# Mutating a nanobody against a BrnT family toxin

The target is a bacterial BrnT family toxin.

Target sequence: MQLVWDENKNTSNKIKHKVSFELASLVFDDPFHLSVLDRIENGEERWQTLGLVGNVVVLLVAHSFVEQDDDEMIRIISARKATKKERQRYEEGR

Starting nanobody, numbered sequentially along the chain: EVQLLESGGGLVQPGGSLRLSCAASGFSFRRFAMSWVRQAPGKGPEWVSGISGRGGNTYYARSVKGRFTISRDNSKNTLYLQMNSLRAEDTAVYYCARDRSIDPRLLGLEYLDYRGQGTLVTVSS

The predicted pose of the binder on its target:
């Protein structure tokens, strides 16, 4: 699996949400992360993933997903701290 | 185009067993959680069971836990529901449904986006 992003979007996301895409990428290391398909846009799947980072903060990461011959690519589009409702969604079902 | 086709319904006596199947096509089956939903005559839909895309996590409504077993075969794009110890109150049309998520841990109808035509299960003496 490859993780990629646009550095200009990373910079603006840090300003707007105080979250870097480097930090956001760690949500995919959470074995309990929760991914939900948001929409398909121009043949590209757009997903939202909730994951716990550093044992302290749940992030919501908006990203695309592409699968090519067993190769998976995730492009991070935006990231922010999860809302209270989103944290509850992440924690339920155990 | 997402397609889901249920089969295996029928008439069975109380205490009997049935196995439902759902053939899926038009999407990457293994990446999506799947659920079974049932609807008794004159009632609203009831979530019955769910399974994660990878198959590692299974969930059941309290009314069926211990009697029903959900499973999937990702190589055949097929979802299953083994129903044992059937009761009259299990009589319903059973639907296979796709979850927009990878894991249906929220237990319910919220993220279900497609369902099939259903297969009728009748439990009667």
């Amino acid at each position: 699996m490859q993780l990629v992003w646009d550095e200009n979007k990373n910079t603006s996301n840090k300003i707007k949400h105080k979250v870097s895409f480097e930090l956001a990428s760690l949500v995919f290391d959470d074995p309990f992360h929760l991914s939900v398909l948001d929409r398909i846009e121009n043949g590209e799947e757009r997903w939202q993933t909730l994951g716990l980072v550093g044992n302290v903060v749940v992030l919501l990461v908006a990203h695309s997903f592409v699968e090519q011959d067993d190769d998976e690519m995730i492009r991070i589009i935006s990231a922010r701290k999860a809302t209270k409702k989103e944290r509850q969604r992440y924690e339920e079902g155990r | 185009e997402v397609q889901l086709l249920e089969s295996g319904g029928g008439l069975v006596q109380p205490g009997g067993s049935l196995r439902l199947s759902c053939a899926a096509s038009g999407f990457s089956f293994r990446r999506f959680a799947m659920s079974w939903v049932r609807q008794a005559p004159g009632k609203g839909p009831e979530w019955v069971s769910g399974i994660s895309g990878r198959g590692g996590n299974t969930y059941y409504a309290r009314s069926v836990k211990g009697r029903f077993t959900i499973s999937r075969d990702n190589s055949k794009n097929t979802l299953y529901l083994q129903m044992n110890s059937l009761r009259a109150e299990d009589t319903a049309v059973y639907y296979c449904a796709r979850d927009r998520s990878i894991d249906p841990r929220l237990l319910g109808l919220e993220y279900l986006d497609y369902r099939g035509q259903g297969t009728l299960v009748t439990v009667s003496s």

All structures and changes in binding described here are computed predictions, not measurements.

## Asparagine in place of Arg98

The binder's Arg98, in CDR3, only grazes target Leu37. Compared with the starting design, our first reference, does asparagine bring a gain, a loss or no change?

Prediction: A large loss. The mutant has no reliable pose on the target. So faint a contact cannot explain this, though the arginine may support the shape of CDR3.

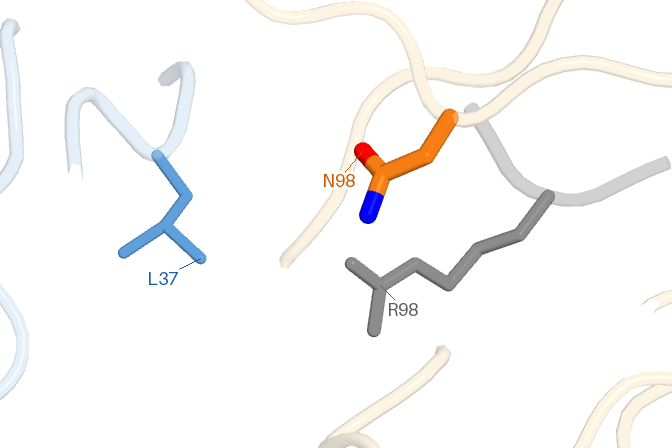
Asparagine (orange) in place of binder Arg98 (gray), with target Leu37 (blue). Throughout, dashed lines are the polar contacts of just the one model drawn; the discussion ignores those that don't recur across predictions.

## Lysine in place of Arg100

In CDR3, Arg100 rests against target Val36 and hydrogen-bonds to the backbone of target Leu37 through both its main chain and its side chain. Is lysine neutral as far as predicted binding goes?

Prediction: No, it's detrimental. The binder's placement becomes uncertain. Lysine keeps the positive charge, which suggests that arginine's reach and flat, hydrogen-bonding guanidinium group matter.

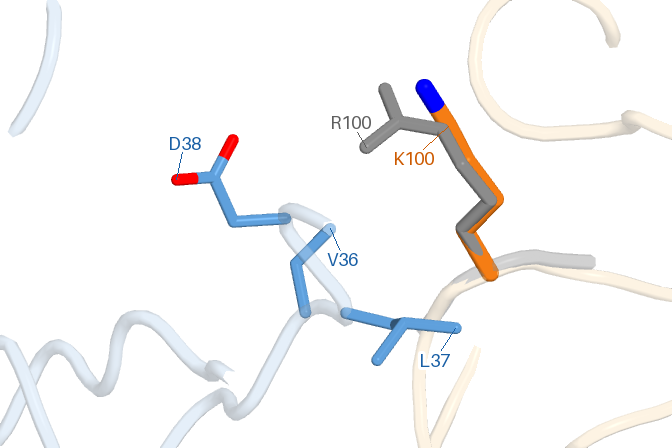
Lysine in place of Arg100, with target Val36, Leu37 and Asp38.

## Aspartate in place of Tyr111

Tyr111, in CDR3, lies against target Val36 and hydrogen-bonds to target Arg89. Which tag fits the aspartate mutant: better, worse or tie?

Prediction: Worse, by a wide margin, with no dependable pose. Although aspartate could in principle pair with Arg89, it is probably too short and too polar to replace a ring covering Val36.

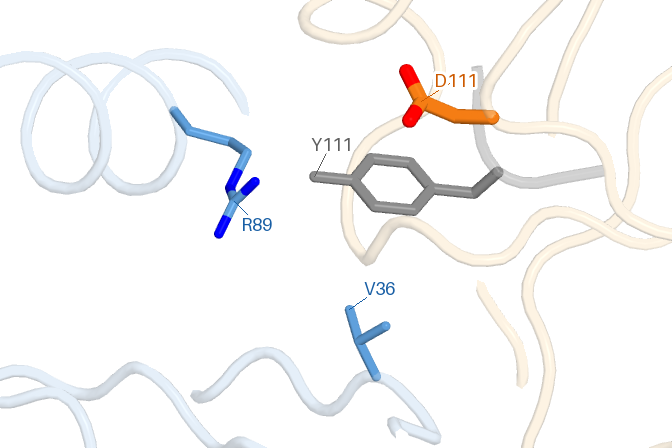
Aspartate in place of Tyr111, with target Val36 and Arg89.

## Tyrosine in place of Arg100

The reference still has Arg100 touching target Val36 and bonding to the backbone of Leu37. Gain, loss or no change from tyrosine?

Prediction: A large loss. No convincing complex emerges. A rigid ring presumably cannot follow arginine's path to the target backbone.

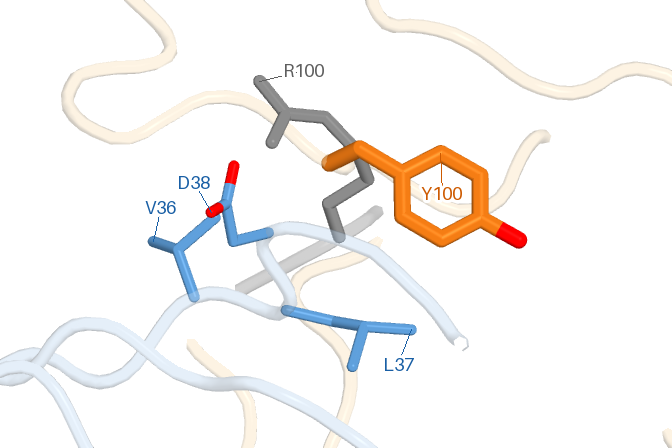
Tyrosine in place of Arg100, with target Val36, Leu37 and Asp38.

## Glycine in place of Arg100

Glycine removes the side chain with which Arg100 meets target Val36 and Leu37. Is this mutation neutral for modelled binding?

Prediction: No, it's strongly detrimental, and the pose is unresolved. Main-chain hydrogen bonding remains chemically possible, but apparently cannot make up for a missing side chain and a floppier loop.

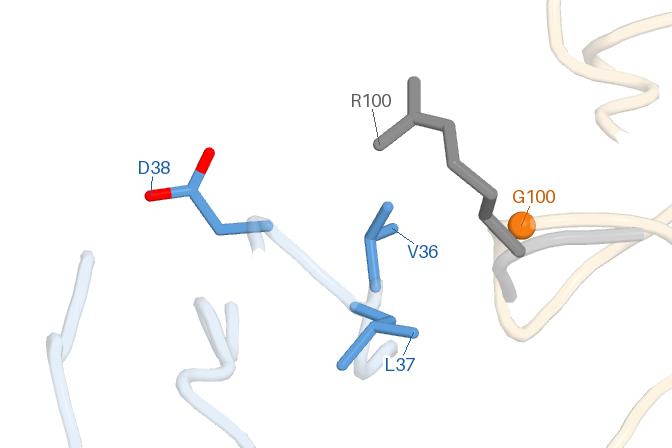
Glycine in place of Arg100, overlaid on the reference pose, with target Val36, Leu37 and Asp38.

## Phenylalanine in place of Tyr111

Tyr111 contacts target Val36 and hydrogen-bonds to target Arg89. Phenylalanine has the same ring without the hydroxyl. Is this mutant better, worse or a tie?

Prediction: Far worse. The binder cannot be placed with confidence. The hydroxyl appears important in this reference, perhaps through the bond to Arg89.

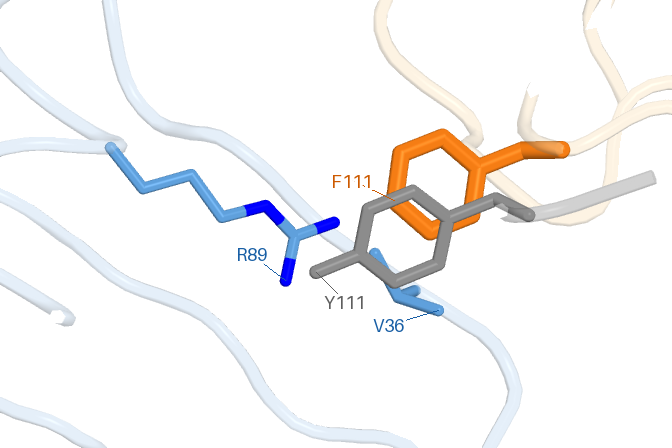
Phenylalanine in place of Tyr111, with target Val36 and Arg89.

## Phenylalanine in place of Arg31

Arg31, in CDR1, forms a salt bridge with target Glu45 and leans on target Trp47 and Phe65. Gain, loss or no change from phenylalanine?

Prediction: A large loss, leaving no trustworthy pose. Phenylalanine might suit the aromatic neighbours, but it offers Glu45 no polar partner, which is a likely cost.

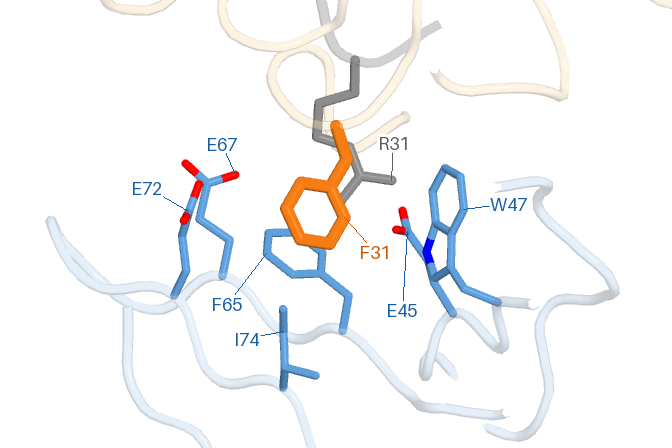
Phenylalanine in place of Arg31, with target Glu45, Trp47, Phe65, Glu67, Glu72 and Ile74.

## Tyrosine in place of Arg31

Tyrosine puts a ring with a hydroxyl where Arg31 meets target Glu45, Trp47 and Phe65. Is that neutral for predicted binding?

Prediction: No, it's highly detrimental. Again no clear pose is found. One hydroxyl at the tip of a bulky ring may be poorly positioned for the surrounding glutamates.

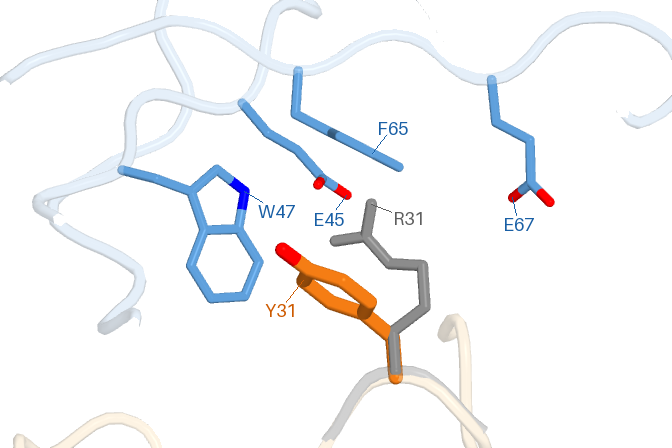
Tyrosine in place of Arg31, overlaid on the reference pose, with target Glu45, Trp47, Phe65 and Glu67.

## Leucine in place of Ile102

Ile102, in CDR3, shares a backbone hydrogen bond with target Ser35 and presses against that residue and target Trp47. Would you tag the leucine mutant better, worse or tie?

Prediction: Much worse, with the binder's position in doubt. Leucine branches farther from the main chain, so it may crowd the target where the two backbones meet.

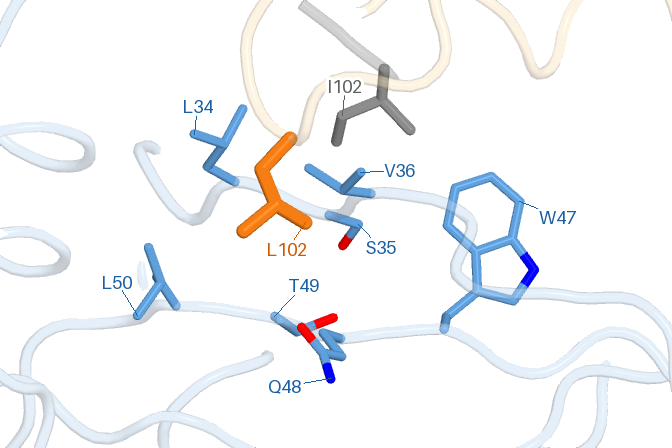
Leucine in place of Ile102, overlaid on the reference pose, with target residues including Ser35 and Trp47.

## Alanine in place of Ile102

Alanine leaves just a methyl group where Ile102 touches target Ser35 and Trp47. Gain, loss or no change?

Prediction: A gain, and this mutant becomes the reference. Ala102 keeps the backbone bond to Ser35 but gives up the packing. Elsewhere, binder Arg31 adds a salt bridge to target Glu72, binder Phe32 meets target Glu45, and binder Arg105 settles against target Phe32. The smaller side chain plausibly lets both loops sit closer.

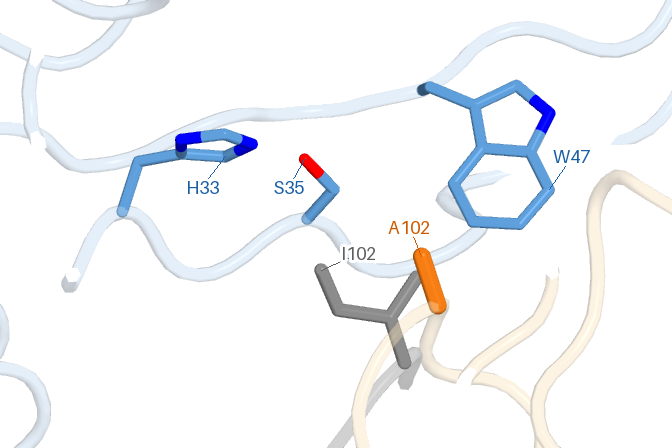
Alanine in place of Ile102, with target His33, Ser35 and Trp47.

## Glutamate in place of Asp103

Asp103, in CDR3, makes no lasting contact with the target. Is glutamate, one carbon longer, neutral for computed binding?

Prediction: No, it's detrimental. Glu103 has no steady partner either, while binder Arg54 loses its salt bridge to target Glu72 and binder Leu106 leaves target Gly93. The effect seems indirect, possibly through loop shape.

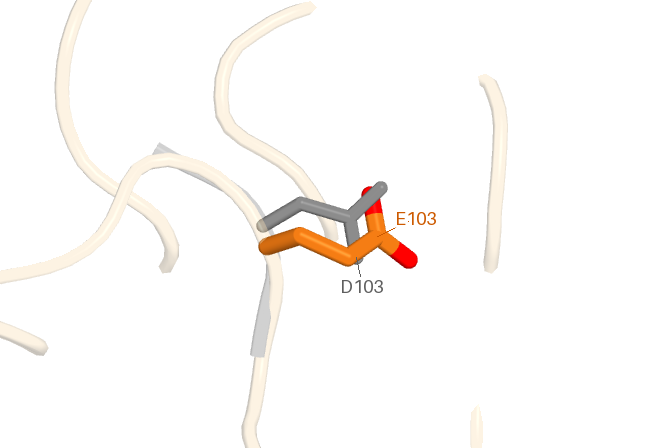
Glutamate in place of Asp103, with no target residue near enough to show.

## Tryptophan in place of Phe32

The binder's Phe32, in CDR1, nestles among target Leu37, Glu45 and Trp47. Which tag suits the tryptophan mutant: better, worse or tie?

Prediction: Far worse. No well-defined complex results. The double ring is probably too large for a space that phenylalanine already fills.

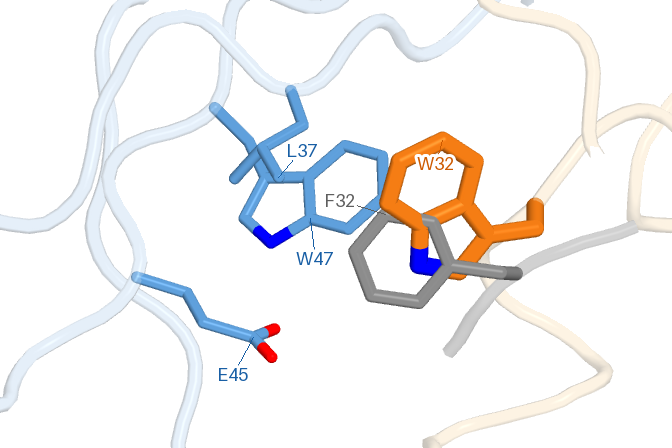
Tryptophan in place of binder Phe32, with target Leu37, Glu45 and Trp47.

## Leucine in place of Arg105

Arg105, in CDR3, hydrogen-bonds to the backbone of target Phe32 and His33 and lies along target Phe32 and Leu34. Gain, loss or no change from leucine?

Prediction: A large loss. Leu105 touches target Leu34 and Gly93, but the hydrogen bonds vanish and binder Leu106 loses contact with Gly93. Nonpolar packing seems a poor substitute for those bonds.

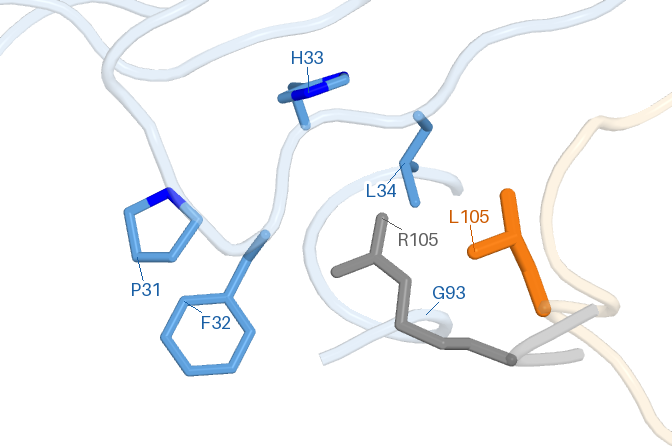
Leucine in place of Arg105, with target Pro31, Phe32, His33, Leu34 and Gly93.

## Phenylalanine in place of Ser101

Ser101, in CDR3, only brushes target Ser35, Val36 and Trp47. Is phenylalanine neutral as far as expected binding goes?

Prediction: No, it's severely detrimental, and no credible pose remains. A large ring here may disturb the backbone bonds made by its binder neighbours, Arg100 and Ala102.

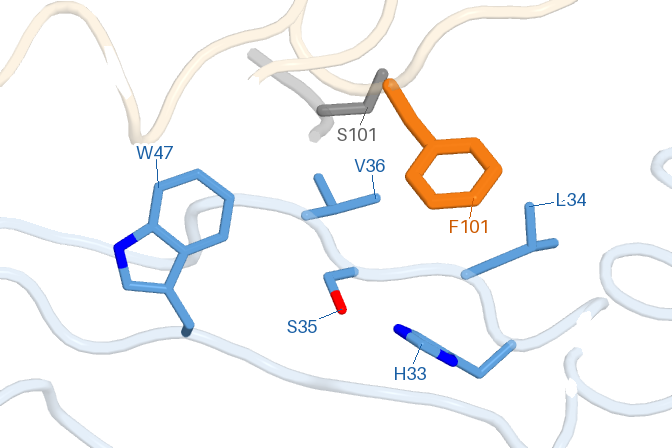
Phenylalanine in place of Ser101, overlaid on the reference pose, with target His33 to Val36 and Trp47.

## Threonine in place of Ser28

Ser28, in CDR1, makes only glancing contact with target Glu45. Is the threonine mutant better, worse or a tie?

Prediction: Better, so Thr28 joins Ala102 in the reference. Its contact with Glu45 is just as faint, so the contacts do not explain the gain. The branched side chain might steady CDR1.

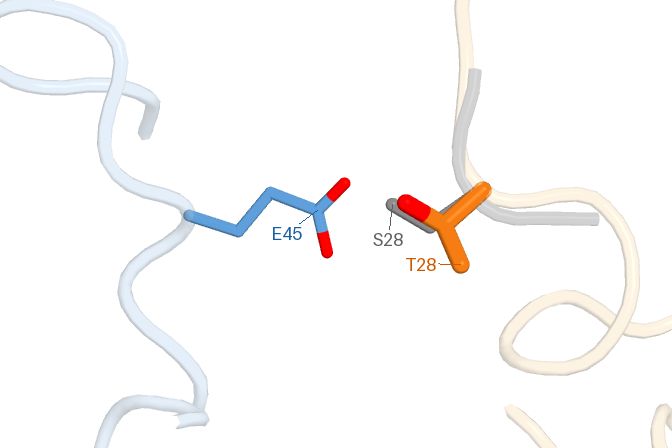
Threonine in place of Ser28, with target Glu45.

## Lysine in place of Arg30

In the current reference, Arg30 of CDR1 forms salt bridges with target Glu67 and Glu72. Gain, loss or no change from lysine?

Prediction: Essentially no change, and the reference keeps arginine. Lys30 pairs with Glu72 alone, suggesting that a positive charge near that residue is enough here.

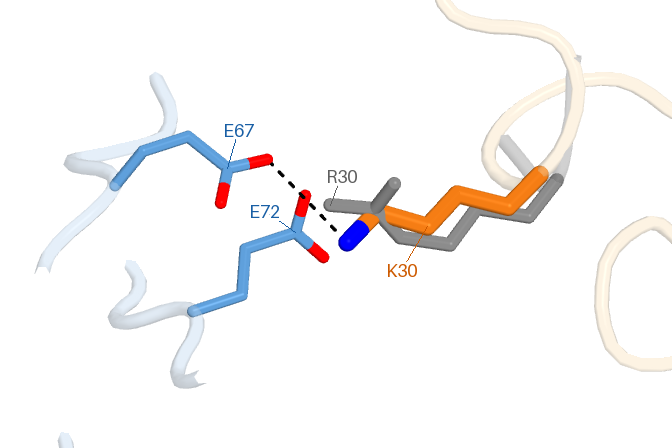
Lysine in place of Arg30, with target Glu67 and Glu72.

## Leucine in place of Ser101

Ser101 still sits at the fringe of target Ser35, Val36 and Trp47. Is leucine a neutral mutation for predicted binding?

Prediction: No, it's detrimental. Leu101 packs against target Leu34 and Val36, and binder Leu106 also reaches Leu34, but binder Arg31 comes away from target Trp47. The added bulk may shift the binder at CDR1's expense.

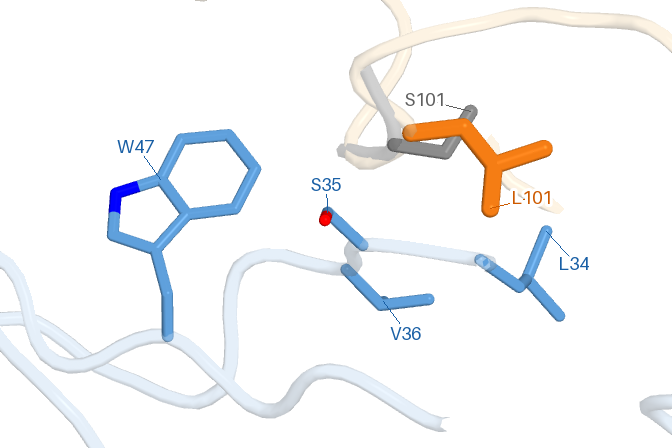
Leucine in place of Ser101, with target Leu34, Ser35, Val36 and Trp47.

## Histidine in place of Arg31

Arg31 now forms salt bridges with target Glu45, Glu67 and Glu72 and rests on target Trp47 and Phe65. How would you tag the histidine mutant: better, worse or tie?

Prediction: Better, and His31 is carried into the reference. It hydrogen-bonds to Glu45 and Glu72 and packs against both, as well as Phe65. Salt bridges thus appear dispensable here. A compact ring with polar nitrogens probably fits this acidic, aromatic patch in a way that phenylalanine and tyrosine cannot.

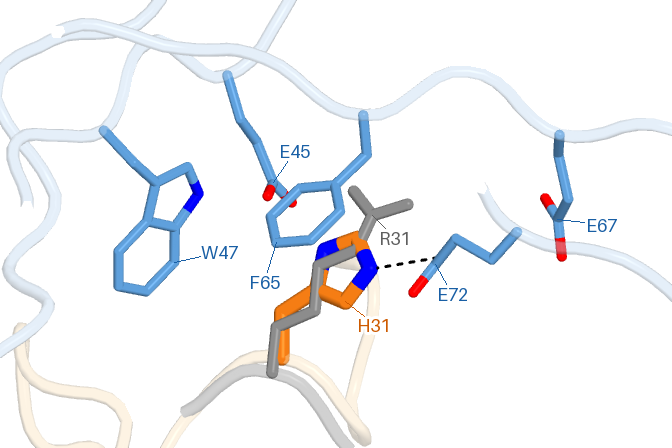
Histidine in place of Arg31, with target Glu45, Trp47, Phe65, Glu67 and Glu72.

## Threonine in place of Arg105

In this reference, Arg105 hydrogen-bonds to the backbone of target Phe32, His33 and Gly93, and lies against target Phe32 and Gly93. Gain, loss or no change from threonine?

Prediction: A loss. Thr105 retains only the packing with Gly93. Its hydroxyl is probably on too short a side chain to reach arginine's backbone partners.

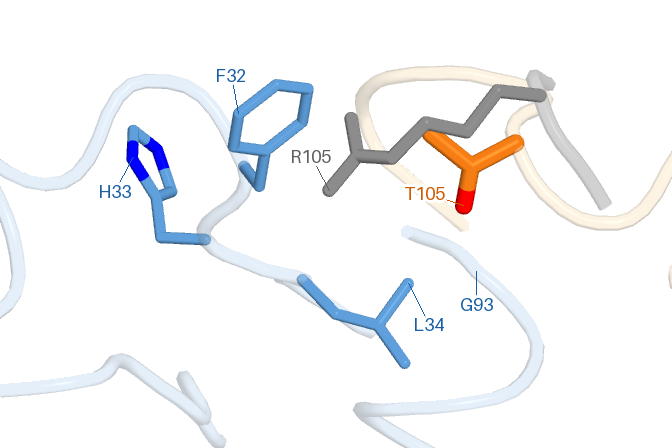
Threonine in place of Arg105, with target Phe32, His33, Leu34 and Gly93.

## The final design and what this target wants

The best design carries threonine in place of Ser28, histidine in place of Arg31 and alanine in place of Ile102. It is predicted to bind far better than the starting nanobody, with a confidently modelled interface.

Final sequence: EVQLLESGGGLVQPGGSLRLSCAASGFTFRHFAMSWVRQAPGKGPEWVSGISGRGGNTYYARSVKGRFTISRDNSKNTLYLQMNSLRAEDTAVYYCARDRSADPRLLGLEYLDYRGQGTLVTVSS

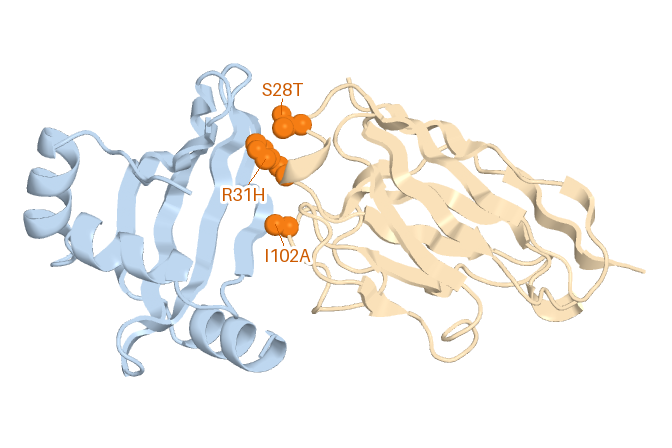
The final complex, with the target pale blue, the binder pale orange and the mutated side chains as orange spheres.

In CDR3, the predictions favor backbone pairing with the target strand at Ser35 and Leu37, with arginine at binder position 100 and small residues at 101 and 102. They also favor arginine at 105, to reach the target backbone, and tyrosine at 111 against target Val36, although its bond to target Arg89 is absent from the final interface. Binder Arg98 and Asp103 are best kept despite making little or no contact.

In CDR1, the predictions favor polar partners for the target's glutamates: a positive charge at 30 and histidine at 31, joined by Arg54 from CDR2. Phenylalanine suits binder position 32, and threonine is preferred at 28 for reasons that remain unclear.

They disfavor bulky residues at 101, leucine at 102, phenylalanine or tyrosine at 31, tryptophan at 32, and shorter side chains at 100 or 105. Even conservative mutations at 100, 103 and 111 carry a predicted cost.